Biochemist: One positive charge draws the eye at this site: an arginine on a target strand, within reach of a nanobody's acidic and polar side chains. The target is a solute-binding protein family 3/N-terminal domain-containing protein from Spirochaeta lutea, and the sequence may be only one domain of it.
Target sequence: MMAGSLIMSACSDSETRALDLPVEELIVTRGRFGVIQPHYARIHEEADSSSRVVDLVRRGGVVELIEAAPFETLERGSVDYWYSVAYSIVLPNGSPQSREGWIFGQDLVLFTTRARAQNASAQLGDGVYGHE
Starting nanobody: QVQLQESGGGLVQAGGSLRLSCAVSGSISSIPAMDWYRQAPGKQRELVASLFIDGIRDYADSVKGRFTITRDNAKNTVYLQMNSLKPEDTAVYYCHALFLGKSGLLRLESYWGQGTQVTVSS

Here is the predicted structure of the unmutated complex.
């Protein structure tokens, strides 16, 4: 076991560095697009449920993930990340507007491409969407 | 300026009922959501019930089947009927409203009441 101590010391360095990847690479691994699951999801000003709600988005809405908070949070009995997302609304004058805000990951199912998210959105109205 | 005032809190034995009221006053625009939150000592504030402008209601799992949110538009008042109360329901209950902002951005604006204490004894 004494000779193994030097070998174990060398192995620990490489695994530690892999766990320090930037938040943007976590988004690439988990997906870049989300589909809203509840009838209404709340968009927050910050990655915190006590922060101001700035928007409501409906089930089936497709959002683009910008970043994940660098920590997990327990909300509504579930452990997940907060995500900063981009989404679009249409103003009364017909103009589209891009907005950004924070949403808790429990409200999303994640996809790697917009096309897959759009397909999942189309399926959500009448059934349980099972991609998790 | 919008104001929310809760009432109807108090002390009740487990298994009992209370009805909370939230009176909305001031300049009132479209209200996409009216909510009840609660905060127990030492815990984060949590969403308990929501009533959306299209009539959809949503509840935290811990209160489904026991709590009912309703609205009386003539009185500009939202209610939370709380039945089969448990000691775990002990908290300060807050009324919350999301109002459609008047700016060209159509952002929601968040307003809170002062809170009303609910205490459920065993």
């Amino acid at each position: 076991m004494m000779a193994g101590s030097l070998i174990m010391s060398a192995c620990s360095d490489s695994e530690t560095r892999a766990l320090d990847l930037p938040v943007e690479e976590l988004i690439v691994t988990r997906g870049r697009f989300g589909v809203i699951q509840p009838h209404y999801a709340r968009i927050h000003e910050e990655a915190d449920s006590s922060s101001r709600v700035v928007d409501l988005v409906r089930r089936g809405g497709v959002v683009e993930l910008i970043e994940a908070a660098p920590f997990e949070t327990l909300e509504r009995g579930s452990v997940d990340y907060w995500y900063s997302v981009a989404y679009s609304i249409v103003l009364p004058n017909g103009s589209p507007q891009s907005r950004e805000g924070w949403i808790f990951g429990q409200d999303l199912v994640l996809f790697t491409t917009r096309a897959r998210a759009q397909n999942a959105s189309a399926q959500l109205g009448d059934g349980v969407y099972g991609h998790e | 300026q919008v104001q929310l005032q809760e009432s109807g809190g108090g002390l009740v034995q487990a298994g009992g009922s209370l009805r909370l009221s939230c009176a909305v006053s001031g300049s009132i625009s479209s209200i996409p959501a009216m909510d009840w939150y609660r905060q127990a000592p030492g815990k984060q504030r949590e969403l308990v019930a929501s009533l959306f402008i299209d009539g959809i209601r949503d509840y935290a799992d811990s209160v489904k089947g026991r709590f009912t949110i309703t609205r009386d538009n003539a009185k500009n008042t939202v209610y939370l009927q709380m039945n089969s109360l448990k000691p775990e329901d002990t908290a300060v209950y807050y009324c919350h409203a999301l109002f459609l902002g008047k700016s060209g951005l159509l952002r929601l604006e968040s307003y809170w009441g002062q809170g009303t204490q609910v205490t459920v004894s065993s």
Residues are numbered straight along each chain, not by an antibody scheme. What does the starting design do with that arginine?

Structural biologist: That residue is the target's Arg42. The binder's Asp35, in CDR1, forms a salt bridge with it, and Ser50, in CDR2, hydrogen-bonds to it. Nearby in CDR2, Phe52 rests against target Tyr40 and Leu56, while Asp54 hydrogen-bonds to Tyr40 and forms a salt bridge with Arg58. CDR3 covers the rest: Leu98 and Leu108 meet an apolar patch around Val53, Val54 and Leu56, and Arg107 pairs with Asp55. All of this is modelled: both the structures and the binding effects we discuss come from calculation, not from experiment.

Biochemist: Take the first candidate: P32T in CDR1 with L98Y in CDR3. What happens?

Structural biologist: Predicted binding is unchanged, so the reference stays as it is. Tyr98 still touches target Val53 and Leu56, as leucine did, and adds a hydrogen bond to Arg42. Against that, binder Ile56 loses its contact with Tyr40. Residue 32 only grazes Leu56 either way. The gain and the loss may offset each other, though the contacts don't prove it.

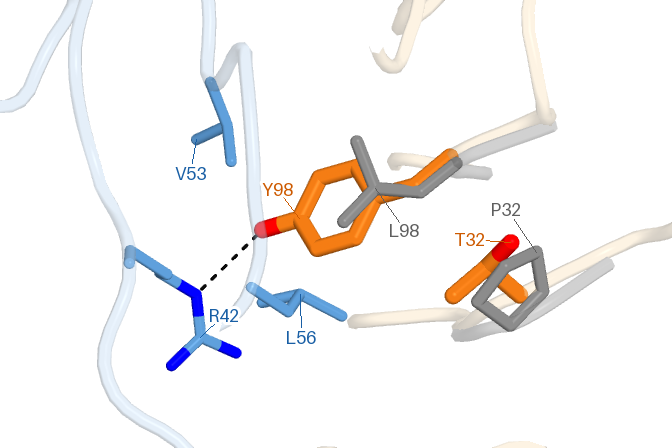
Close-up of L98Y and P32T, with the old side chains in gray, the new ones in orange and target residues Arg42, Val53 and Leu56 in blue. These views use one predicted model apiece and draw its polar contacts as dashes; the discussion ignores those that don't recur across predictions.

Biochemist: Next, four substitutions at once: P32Y and D35W in CDR1, F52Y in CDR2 and L108V in CDR3.

Structural biologist: Predicted binding is reduced, and none is kept. The model doesn't place this variant reliably, so its new contacts can't be read. What is at stake is clearer: Asp35 held Arg42 through a salt bridge, and tryptophan has no negative charge with which to replace it. That probably contributes, but four changes came together and none can be singled out.

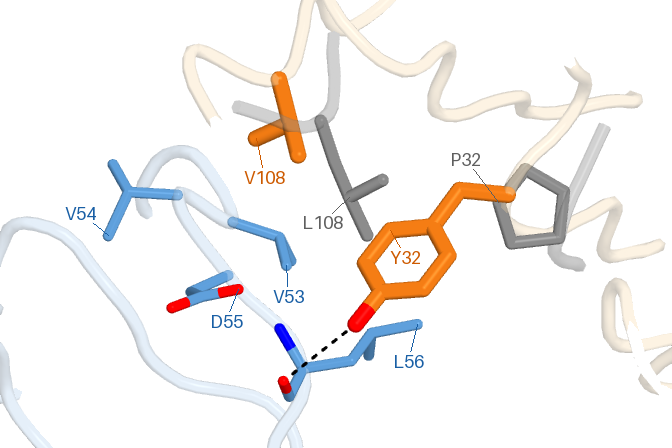
Close-up of L108V and P32Y, with target residues Val53, Val54, Asp55 and Leu56.

Biochemist: Now two changes in CDR3: L106Q and S110N.

Structural biologist: Predicted binding is greatly improved, and both substitutions enter the reference. Leu106 lay against target Leu91 and Pro92; Gln106 keeps only the Pro92 contact. Ser110 was marginal, whereas Asn110 rests on Arg52 and its side chain hydrogen-bonds to the backbone of Val53. Asparagine's polar amide seems well suited to that spot. Still, the pair was tested together, so the credit can't be divided.

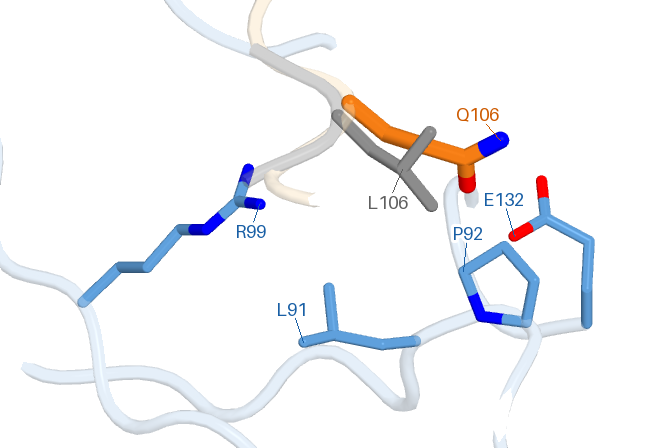
Close-up of L106Q, with target residues Leu91, Pro92 and Arg99.

Biochemist: On that new reference, consider S50F in CDR2 with L108I in CDR3.

Structural biologist: Predicted binding is greatly reduced, and the reference keeps Ser50 and Leu108. Ser50 hydrogen-bonds to Arg42, something a phenylalanine side chain can't do, which may be part of the problem. Leu108 pairs backbone to backbone with Val54 and covers Val54, Asp55 and Leu56. The variant has no trustworthy pose, so the fate of those contacts is unknown, as is each substitution's share.

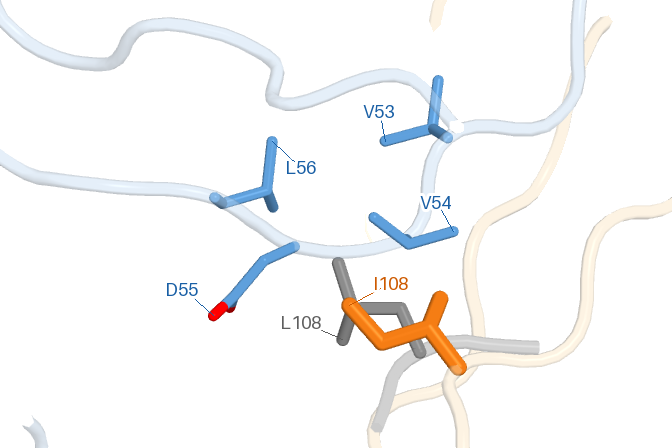
Close-up of L108I, with target residues Val53, Val54, Asp55 and Leu56.

Biochemist: Here is a single change, N110Y, at the CDR3 position that now carries asparagine.

Structural biologist: Predicted binding is greatly reduced, and this time one substitution bears the whole effect. Asn110 touches Arg52 and hydrogen-bonds through its side chain to Val53's backbone. Tyrosine is much larger, and probably doesn't fit where asparagine did. The model offers no dependable arrangement for it, so that remains an inference.

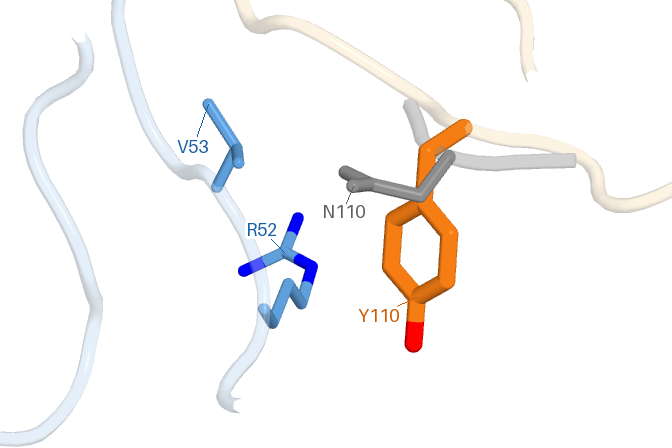
Close-up of N110Y, with target residues Arg52 and Val53.

Biochemist: What about L98I, alone, in CDR3? The two side chains have the same atoms, differently branched.

Structural biologist: Predicted binding is reduced, so leucine stays. Leu98 reaches both Val53 and Leu56 on the target; Ile98 keeps Val53 but loses Leu56. The side chain is just as greasy, so the difference probably lies in its shape.

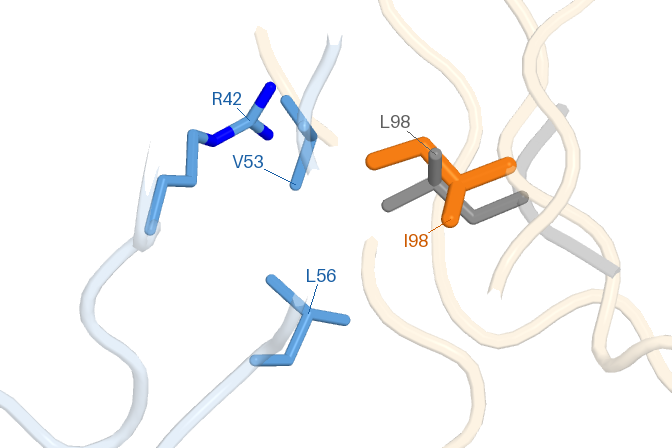
Close-up of L98I, with target residues Arg42, Val53 and Leu56.

Biochemist: Another single change: G104P, further along the CDR3 loop.

Structural biologist: Predicted binding is improved, and Pro104 joins the reference. It isn't a matter of direct contact: Gly104 skimmed Leu91 and Pro92, and proline makes no steady contact at all. Instead, binder Arg107 gains a hydrogen bond to target Tyr87. Proline is stiffer than glycine, so it may help to hold the loop in a useful shape.

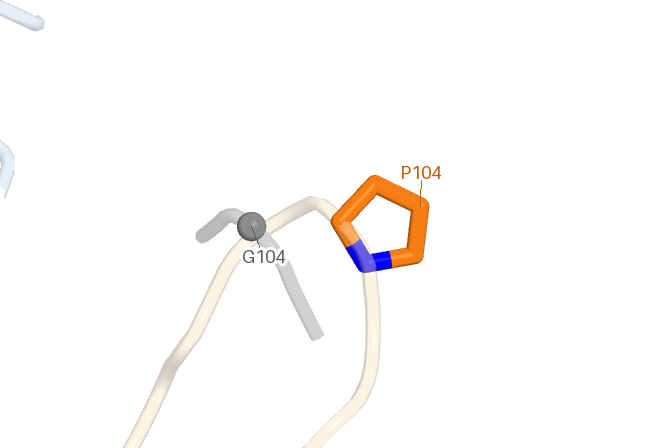
Close-up of G104P, with no target residue near enough to be drawn.

Biochemist: Then D54Y in CDR2, combined with L98I in CDR3.

Structural biologist: Predicted binding is greatly reduced, and neither is adopted. Asp54 hydrogen-bonds to Tyr40 and forms a salt bridge with Arg58; a neutral tyrosine can't supply that second interaction. L98I alone cost less, which suggests that D54Y adds to the damage. No reliable pose is available to show how.

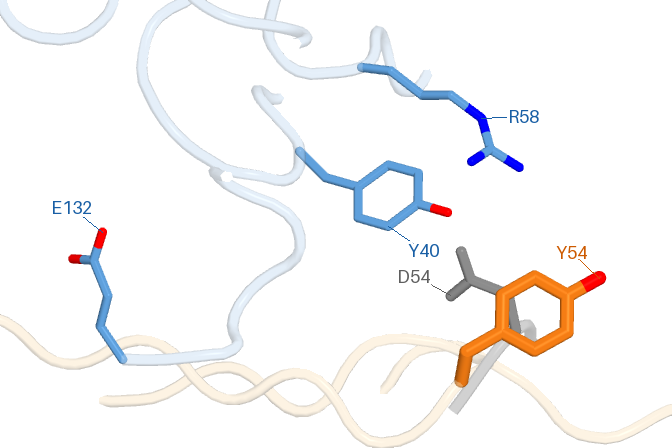
Close-up of D54Y, with target residues Tyr40 and Arg58.

Biochemist: A broader candidate: D54H and I56Y in CDR2, with Q106F and N110M in CDR3.

Structural biologist: Predicted binding is greatly reduced, and the reference is untouched. In the reference, Asp54 engages Tyr40 and Arg58, Ile56 lies on His39 and Tyr40, Gln106 touches Pro92, and Asn110 holds Val53's backbone. Methionine can't form asparagine's side-chain hydrogen bond there, a likely part of the loss. With four changes and no confident model of the result, the blame can't be shared out.

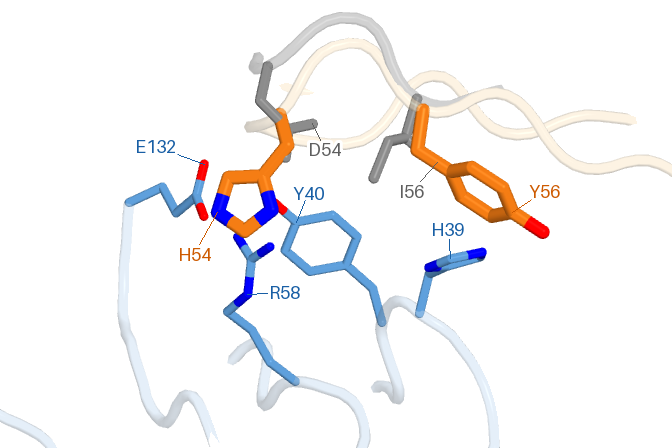
Close-up of D54H and I56Y, laid onto the earlier design's pose, with target residues His39, Tyr40 and Arg58.

Biochemist: Position 56 on its own, then: I56S in CDR2.

Structural biologist: Predicted binding is reduced, and isoleucine remains. Ile56 covers both His39 and Tyr40 on the target, while Ser56 reaches only His39. Serine is smaller and more polar, so it probably gives up apolar contact with the tyrosine ring.

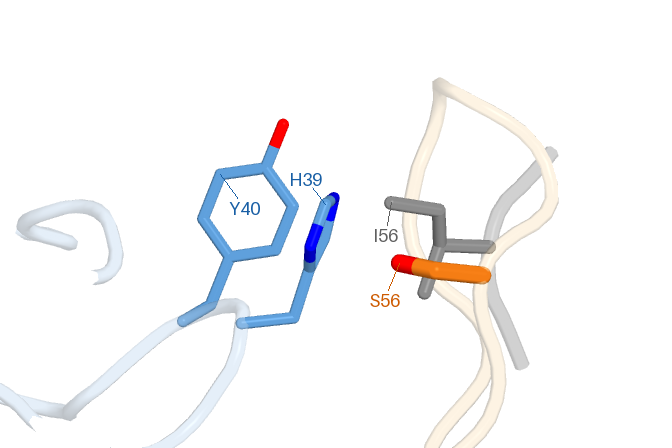
Close-up of I56S, with target residues His39 and Tyr40.

Biochemist: Two acidic substitutions: P32E in CDR1, and E109D in CDR3, where one acid replaces another.

Structural biologist: Predicted binding is improved, and both are carried forward. Glu32 still only brushes Leu56, just as proline did. The visible change is at 109: glutamate had no steady partner, whereas Asp109 forms a salt bridge with target Arg52. Opposite charges make that a plausible source of the gain, but the two were not separated.

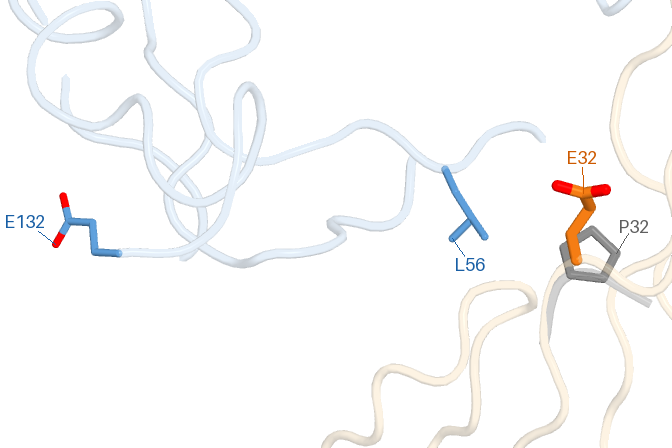
Close-up of P32E, with target residue Leu56.

Biochemist: Next, I31P in CDR1 and L105R in CDR3.

Structural biologist: Predicted binding is unchanged, so neither is adopted. Residue 31 has no steady target contact before or after. Leu105's backbone hydrogen-bonds to Arg99, but Arg105 only skims that residue. Arg107 also loses its contact with Val54 and its hydrogen bonds to Tyr87 and to Glu100's backbone, while Leu108 gains Val53. On contacts alone one might expect a loss, and they don't explain why none is predicted.

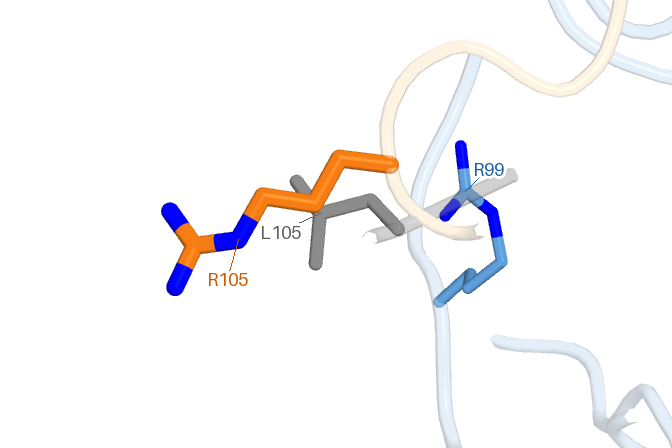
Close-up of L105R, with target residue Arg99.

Biochemist: What of H96Y with Q106L, both in CDR3? The second restores the starting residue at 106.

Structural biologist: Predicted binding is reduced, and His96 and Gln106 stay. Yet both new side chains gain contact: Tyr96 rests on Val53, and Leu106 covers Leu91 as well as Pro92. Elsewhere, the framework residue Leu47 lets go of Arg42. More greasy contact is evidently not enough here, and the contacts don't reveal which substitution costs more.

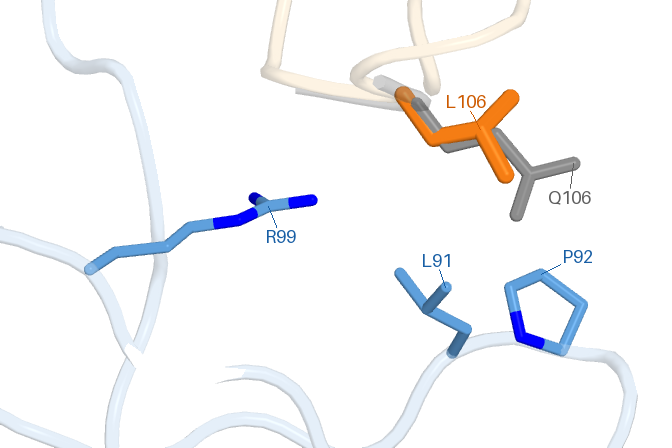
Close-up of Q106L, with target residues Leu91, Pro92 and Arg99.

Biochemist: Now R107Y and N110I, again in CDR3.

Structural biologist: Predicted binding is greatly reduced, and the reference keeps both residues. Arg107 is the busiest side chain in the loop: it forms a salt bridge with Asp55, hydrogen-bonds to Tyr87 and to Glu100's backbone, and touches Val54 and Arg99, even though Arg99 carries the same charge. Tyrosine has no positive charge to offer Asp55, a probable reason for some of the loss. Ile110 replaces an asparagine already shown to be sensitive, and the pose is too uncertain to apportion the effect.

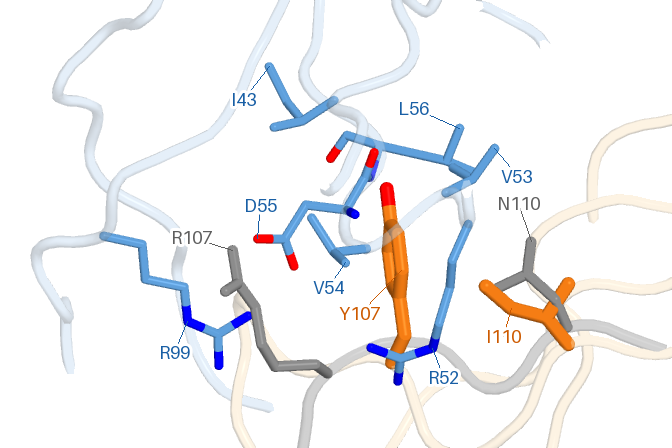
Close-up of R107Y and N110I, laid onto the earlier design's pose, with target residues Arg52, Val53, Asp55 and Arg99 among those drawn.

Biochemist: Another set of four: F52Y in CDR2, with L98D, L105R and R107N in CDR3.

Structural biologist: Predicted binding is greatly reduced, and nothing carries over. Leu98 sits against Val53 and Leu56, so a charged aspartate is probably a poor match for that apolar pair. R107N also puts Arg107's contacts at risk, including the salt bridge with Asp55. The model gives no clear view of the variant, and the four effects can't be disentangled.

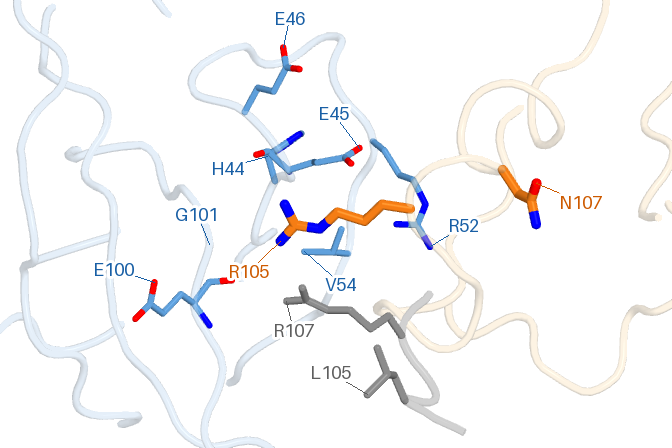
Close-up of R107N and L105R, laid onto the earlier design's pose, with target residues Arg52, Val54 and Glu100 among those drawn.

Biochemist: Consider S50T in CDR2 with L108F in CDR3.

Structural biologist: Predicted binding is reduced, and the reference doesn't change. Thr50 keeps the hydrogen bond to Arg42. Phe108 gains Leu56 but loses its backbone pairing with Val54. The whole pose shifts: Asp54 loses its salt bridge with Arg58, Gln106 leaves Pro92, and Arg107 trades Val54 for Asp55 and Ile89. Both new side chains are bulkier, which may be what forces the shift.

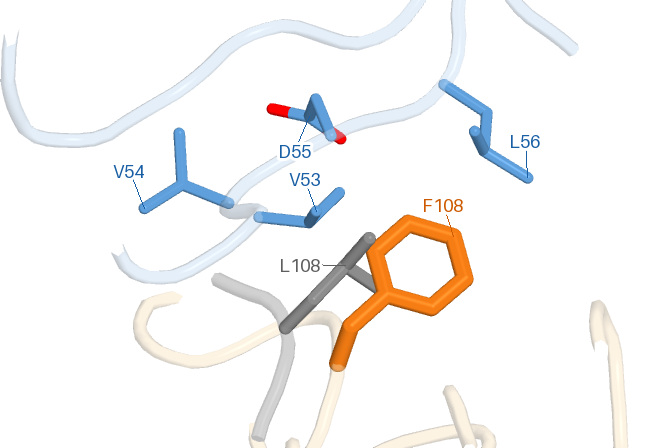
Close-up of L108F, with target residues Val53, Val54, Asp55 and Leu56.

Biochemist: And I31P, F52Y, G101P and L105R together? Three of those have appeared before.

Structural biologist: Predicted binding is improved, and all four enter the reference. Tyr52 still covers Tyr40 and Leu56 and now hydrogen-bonds to Arg42, which phenylalanine, lacking a hydroxyl, could not do. Arg105 touches Leu91, and its backbone hydrogen-bonds to Gln97 and Arg99. Pro104 now meets Pro92 and Arg99, framework Arg45 reaches the target's Ser50, and Gln106 leaves Pro92. Residues 31 and 101 have no steady contact. I31P with L105R had made no difference earlier, so the gain seems to need F52Y, G101P or the combination.

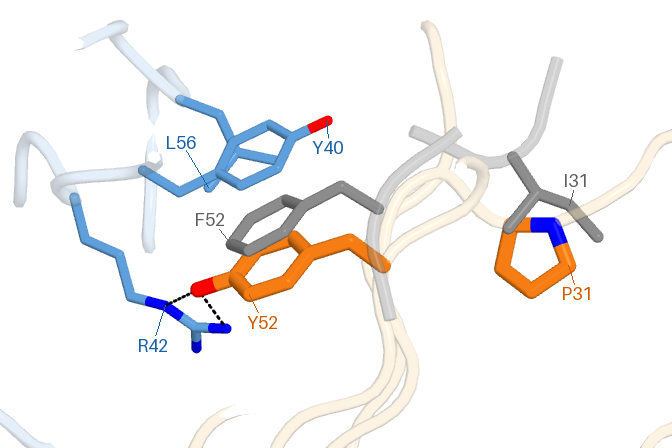
Close-up of F52Y and I31P, with target residues Tyr40, Arg42 and Leu56.

Biochemist: Then D35E in CDR1 with S103G in CDR3.

Structural biologist: Predicted binding is reduced, and Asp35 and Ser103 stay. Glu35 preserves the salt bridge with Arg42, so the charge is not what is missing. The losses are in CDR3: Pro104 leaves Pro92, and Arg105 gives up Leu91 and its backbone bond to Gln97. Glycine is more flexible than serine and may loosen that stretch, but the pair was not separated.

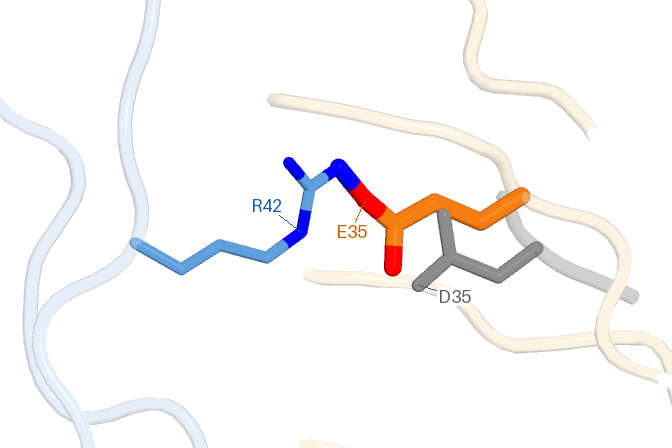
Close-up of D35E, with target residue Arg42.

Biochemist: So which design stands as the overall best?

Structural biologist: The reference from the candidate with Tyr52 and Arg105. Compared with the start, it carries I31P, P32E, F52Y, G101P, G104P, L105R, L106Q, E109D and S110N, and its predicted binding is greatly improved.
Best design: QVQLQESGGGLVQAGGSLRLSCAVSGSISSPEAMDWYRQAPGKQRELVASLYIDGIRDYADSVKGRFTITRDNAKNTVYLQMNSLKPEDTAVYYCHALFLPKSPRQRLDNYWGQGTQVTVSS

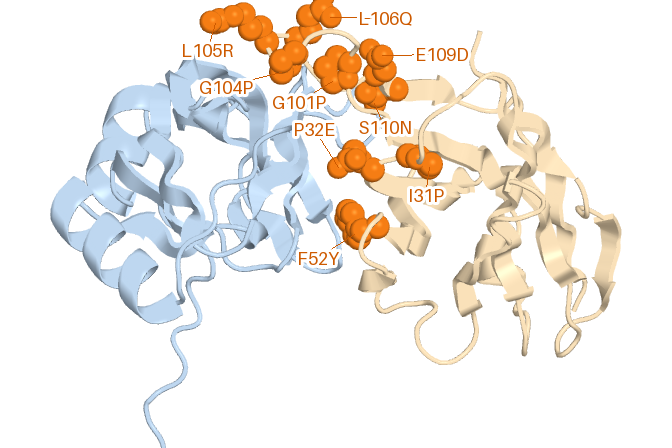
The whole final complex, with the target in pale blue, the binder in pale orange and the side chains that differ from the start as orange spheres.

Biochemist: What, then, does this target want from a binder?

Structural biologist: Around Arg42, the predictions favor an acid at 35, a small hydroxyl side chain at 50 and an aromatic at 52. Tyrosine at 52 can add a hydrogen bond, but it also appeared in two candidates that lost ground, so its value may depend on its surroundings. Aspartate at 54 suits Tyr40, and isoleucine at 56 covers His39 and Tyr40; serine there, tested alone, is predicted to be weaker.

In CDR3, leucine is favored at 98 against Val53 and Leu56. Isoleucine alone costs predicted binding, while tyrosine, tested with P32T, is tolerated. Leucine also looks best at 108, where valine, isoleucine and phenylalanine all appeared in weaker candidates, though never alone. Arginine at 107 answers Asp55, and both neutral replacements came in candidates with large predicted losses. Asparagine at 110 holds Val53's backbone; tyrosine alone is strongly disfavored there.

Some helpful positions barely touch the target. Proline at 104 improves predicted binding by itself, perhaps by steadying the loop. Aspartate at 109, glutamine at 106 and arginine at 105 belong to the best design, but their separate contributions are unresolved.

As for what to avoid, the predictions warn against losing the charges at 35, 54 and 107, against bulk at 110, and against assuming that a greasier surface, or a longer list of contacts, means a better binder.